# Designing a minibinder for a SnoaL-like protein

The target is a SnoaL-like domain-containing protein from Micrococcaceae.

Target sequence: MAIRIITEPNCGNAPRHEITRRFAVALASADTSELELLVSPDAEWDILGKLSCRGIPAIIESAGLSPASVELRVLSVITHGREASIDGEVLYENGHVMNFCHVVRFANAAKTAAITRIRTYQASSNR

Starting minibinder: MYEEIFEEAEELILQLPNEPDRMIFQQVLFAFRRMLKRNGGNEEEYREARRFILDLMREIRERQ

All structures and binding effects described here are predicted by computation rather than measured in a laboratory.

## Helices 2 and 3 and their connecting loop

Q: Does the R34E+E44K+D55E+L56R candidate hold onto the target as well as the starting design?

A: No, it is predicted to hold less well. The substitutions reverse a charge in each of helices 2 and 3, lengthen an acidic side chain and replace a hydrophobic one with arginine. Neither design can be placed reliably on the target, so contacts cannot explain the decline. The starting sequence remains the working design.

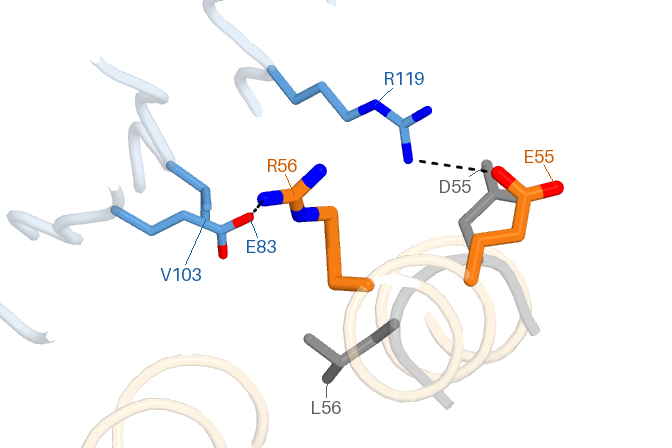
L56R and D55E near target E83, V103 and R119, with the old binder overlaid on the new pose; old side chains are gray, new ones orange and target residues blue. Throughout, dashed lines are the polar contacts of just the one model drawn; the discussion ignores those that don't recur across predictions.

Q: What is the binding outcome of N42D?

A: Predicted binding is essentially unchanged. This loop substitution adds a negative charge with little change in shape, and the aspartate finds no consistent partner on the target. It is not carried forward.

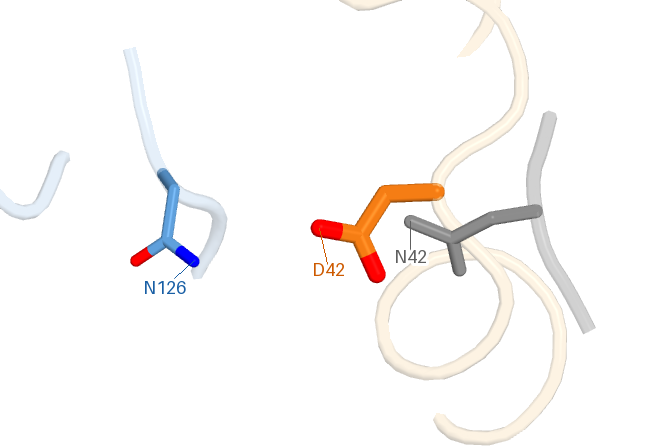
N42D beside target N126.

Q: What is the call on P20G+Q27H+F32L+E48V: keep, cut or indifferent?

A: Keep; predicted binding improves greatly. A binder that had no dependable placement now lays helix 2 across the target's β-strands. Binder H27 rests against target S76, I78, S85, I86 and D87, hydrogen bonding to S85 and D87. Binder L32 meets target Y121, G20 grazes target H80, and V48 in helix 3 has no lasting contact.

Histidine plausibly suits this mixed surface because its ring offers both a flat face and polar nitrogens, but the gain belongs to all four substitutions together. This becomes the working design.

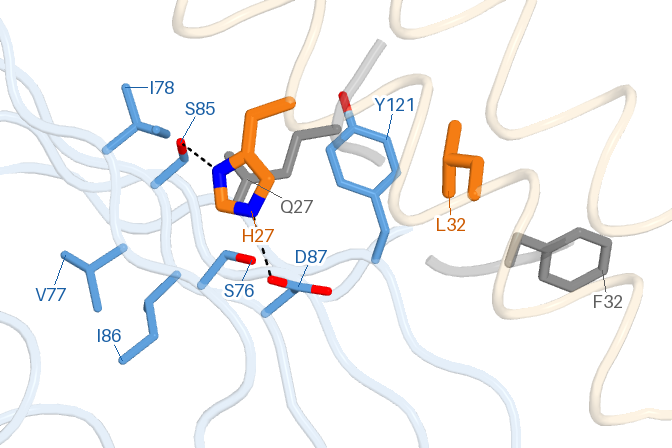
Q27H and F32L with target S76, V77, I78, S85, I86, D87 and Y121.

## Helix 2 against the target's sheet

Q: How is binding affected by M23F?

A: Negatively, according to the prediction. Both side chains lie against target I78. A few contacts appear elsewhere, but binder H27 stops pressing against target I86 and D87. The rigid ring may shift the helix where flexible methionine adapts to the surface. M23 stays.

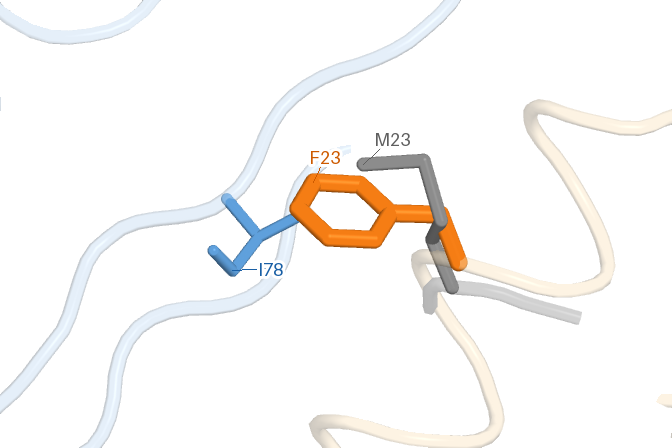
M23F next to target I78.

Q: Does the G20Q candidate grip the target as well as before?

A: No, its predicted grip is much weaker. Glycine only brushes target H80, whereas glutamine sits against it. More contact need not mean a better fit: this end of helix 2 may have little room, or may need glycine's backbone freedom. G20 is retained.

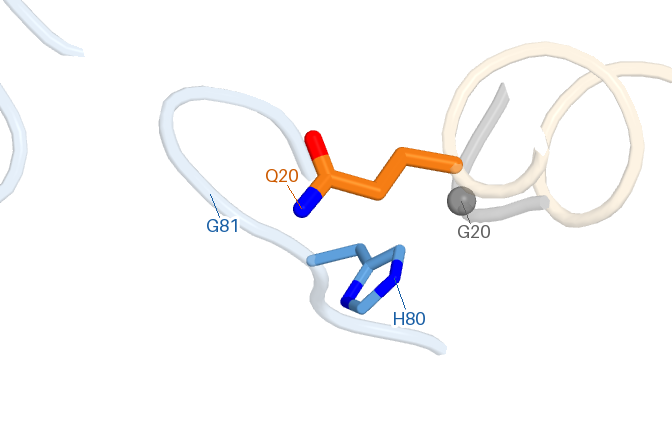
G20Q near target H80 and G81.

Q: How would you characterise the outcome of L32M?

A: Predicted binding is impaired. Methionine still meets target Y121, and helix 3 picks up some contacts. However, binder V28 loses touch with Y121, and binder R34 loses its hydrogen bond to the backbone of target G88. Leucine's compact, branched shape may seat helix 2 better, and it stays.

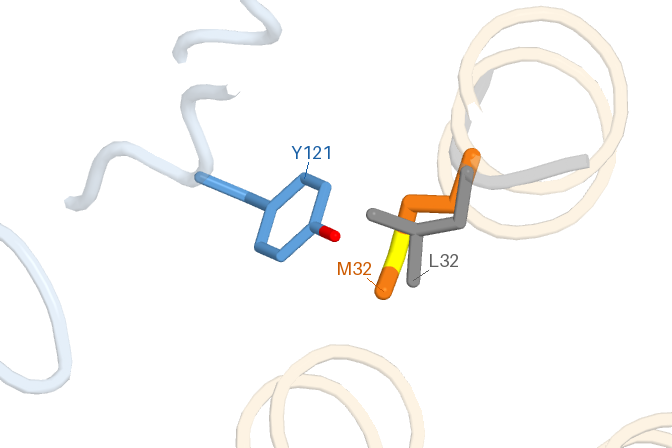
L32M beside target Y121.

Q: Keep, cut or indifferent on H27I+R34Y+M35W+F52I?

A: Cut; predicted binding worsens sharply, and the binder no longer has a reliable pose. Isoleucine cannot make H27's hydrogen bonds. Tyrosine cannot replace the salt bridges from binder R34 to target D87 and E89. Tryptophan adds bulk where binder M35 fits among target N99, F100, C101, Y121 and Q122. In helix 3, F52I removes a ring that lies against target L48, Y121 and Q122. Any of these could contribute, and their effects cannot be separated.

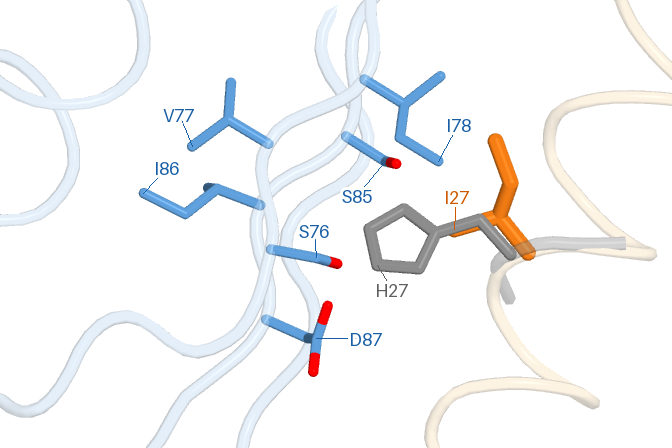
H27I with target S76, V77, I78, S85, I86 and D87.

Q: What does G20L do to binding?

A: It lowers predicted binding greatly. Leucine turns glycine's glancing contact with target H80 into a fuller one, while binder R34 loses its hydrogen bond to the target G88 backbone. Polar glutamine and nonpolar leucine both fare badly here, suggesting that size or backbone freedom matters more than polarity. The working design keeps G20.

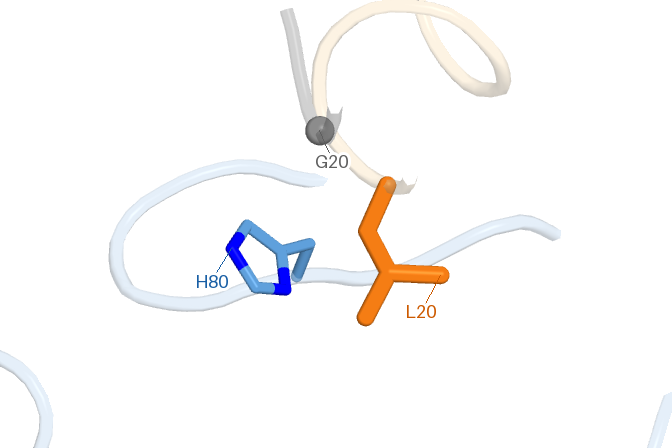
G20L beside target H80.

Q: Does the A31Q candidate still hold onto the target as well?

A: No, the predicted hold is far poorer. Binder A31, midway along helix 2, tucks its methyl group against target D87 and C101. With glutamine, the binder's placement becomes uncertain, probably because the longer side chain cannot fit between helix and sheet. A31 stays.

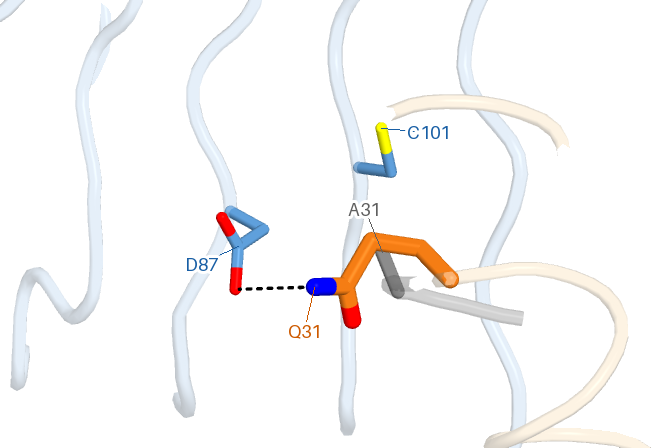
A31Q with target D87 and C101.

## Helix 3 and the loop leading into it

Q: What binding outcome follows from E62A?

A: Predicted binding is improved. Neither side chain touches the target consistently from this spot near the end of helix 3, so direct contacts do not explain the gain. Alanine's preference for helices, or the removal of a negative charge, might help indirectly. E62A joins the working design.

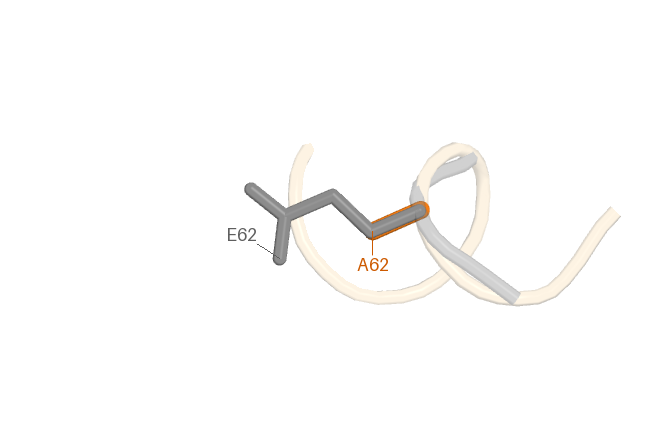
E62A, with no target residue near enough to be drawn.

Q: Is N39Q one to keep, one to cut, or neither?

A: Neither; predicted binding is about flat. In the loop, binder N39 hydrogen bonds to the backbone of target S124 and leans on S125, while glutamine only skims A123 and S124. Binder R38 gains a hydrogen bond to target N99, which may compensate. The working design retains N39.

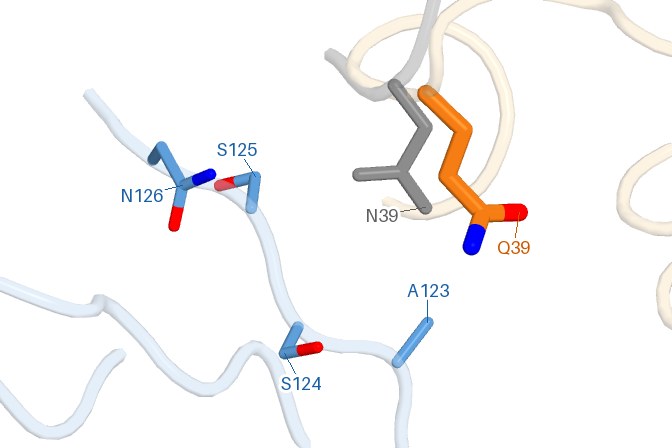
N39Q near target A123, S124, S125 and N126.

Q: How does binding respond to F52M?

A: Hardly at all, in the prediction. Methionine keeps phenylalanine's contacts with target Y121 and Q122 but gives up target L48. Binder L56 now reaches Y121, while binder D55 loses its salt bridge to target R119 and its hydrogen bond to Y121. The site seems to accept either large hydrophobic side chain, and F52 remains.

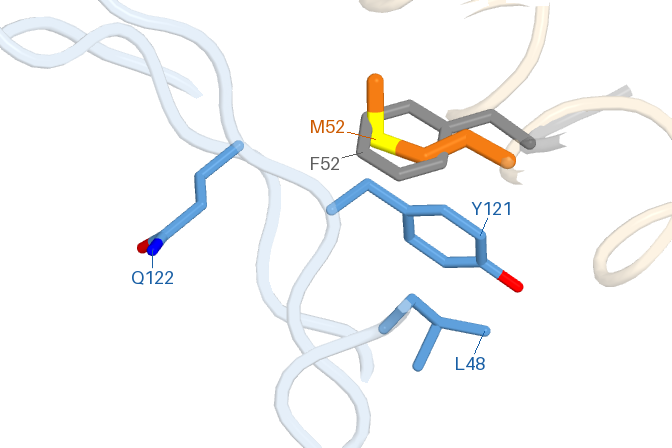
F52M with target L48, Y121 and Q122.

Q: Does the L36F candidate hold the target as well as the working design?

A: Yes, and it is predicted to hold better. Just past helix 2, leucine has no regular target contact, but phenylalanine reaches target A123. Binder R38 loses its salt bridge to target E89, though also an unfavorable approach to target R127, and binder N39 loses its backbone hydrogen bond to target S124. The added nonpolar contact plausibly outweighs the losses. L36F is carried forward.

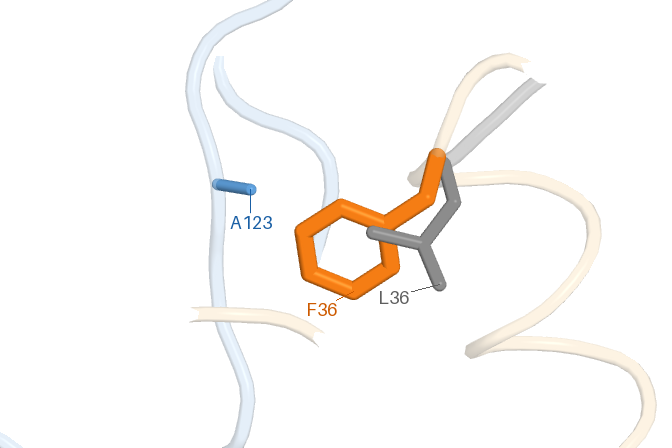
L36F beside target A123.

Q: How would you describe the outcome of Y46M?

A: Predicted binding is about the same. Neither tyrosine nor methionine engages the target steadily from this part of helix 3, which probably explains the tolerance. Y46 is left in place.

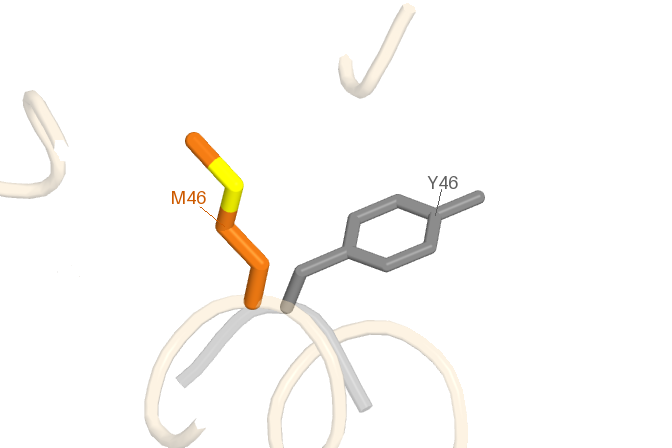
Y46M, with no target residue within drawing range.

## The center and rim of the interface

Q: What is the verdict on V28A?

A: Cut; predicted binding falls steeply. Binder V28 fits against target C101 and Y121, whereas alanine merely grazes C101 and V103. Binder R34 also loses its hydrogen bonds to target N99 and the G88 backbone. The smaller side chain likely leaves a hydrophobic gap and loosens the seating of helix 2.

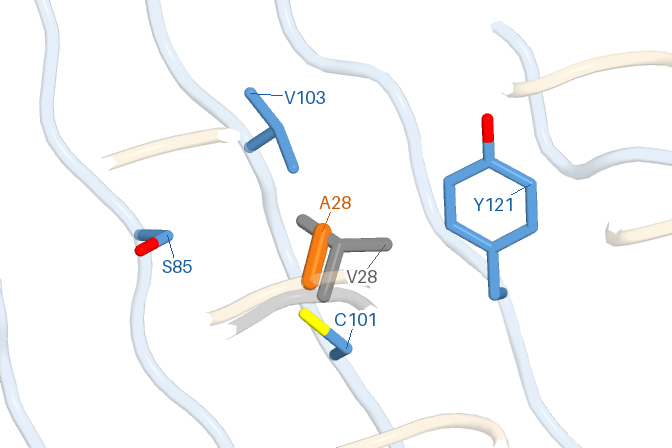
V28A among target S85, C101, V103 and Y121.

Q: How is binding affected by N18T+A31N+K37H+E59W?

A: Very negatively, in the model. In the loop before helix 2, threonine loses N18's hydrogen bond to target H80. Binder N31 still meets target D87 and C101, but binder V28 loses C101, hinting at crowding, as with A31Q. In helix 3, tryptophan trades E59's salt bridges to target R117 and R119 for contact with V103 and R119. Binder position 37 has no stable contact either way. No single substitution can be blamed, and none is kept.

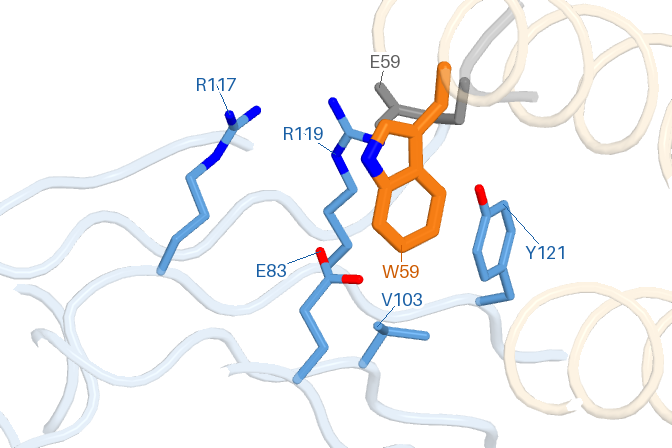
E59W with target E83, V103, R117, R119 and Y121.

## The whole interface

The best design overall carries P20G+Q27H+F32L+L36F+E48V+E62A. It is predicted to bind far better than the start, with a confidently modelled interface.

Final sequence: MYEEIFEEAEELILQLPNEGDRMIFQHVLFALRRMFKRNGGNEEEYRVARRFILDLMREIRARQ

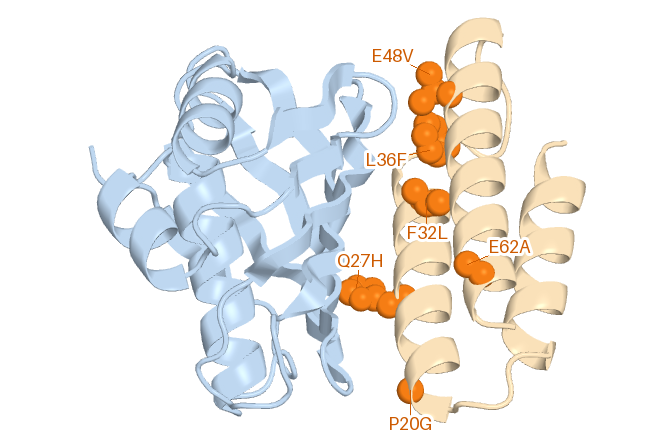
The final complex, with the target pale blue, the binder pale orange and side chains that differ from the start as orange spheres.

The predictions favor a helix lying closely across the target's sheet, with hydrophobic side chains sized to fit. Binder V28 and L32 cover target Y121, with V28 and small A31 against C101. Flexible M23 suits target I78, F36 reaches target A123, and binder position 52 accepts phenylalanine or methionine. Binder I24 and M35 add further packing, though neither is tested alone.

Around this core, the favored design matches the target's polar groups. Binder H27 hydrogen bonds to target S85 and D87, and binder N18 to target H80. Positive R34 on the binder pairs with target D87 and E89, and R63 with target E83. Negative D55 and E59 on the binder face target R119, with E59 also reaching R117. These roles rest on modelled contacts rather than single substitutions.

The predictions argue against enlarging binder G20 or A31, shrinking V28, or introducing phenylalanine at 23 or methionine at 32. They favor filling space only where there is room, while leaving helix 2 seated and its polar contacts intact.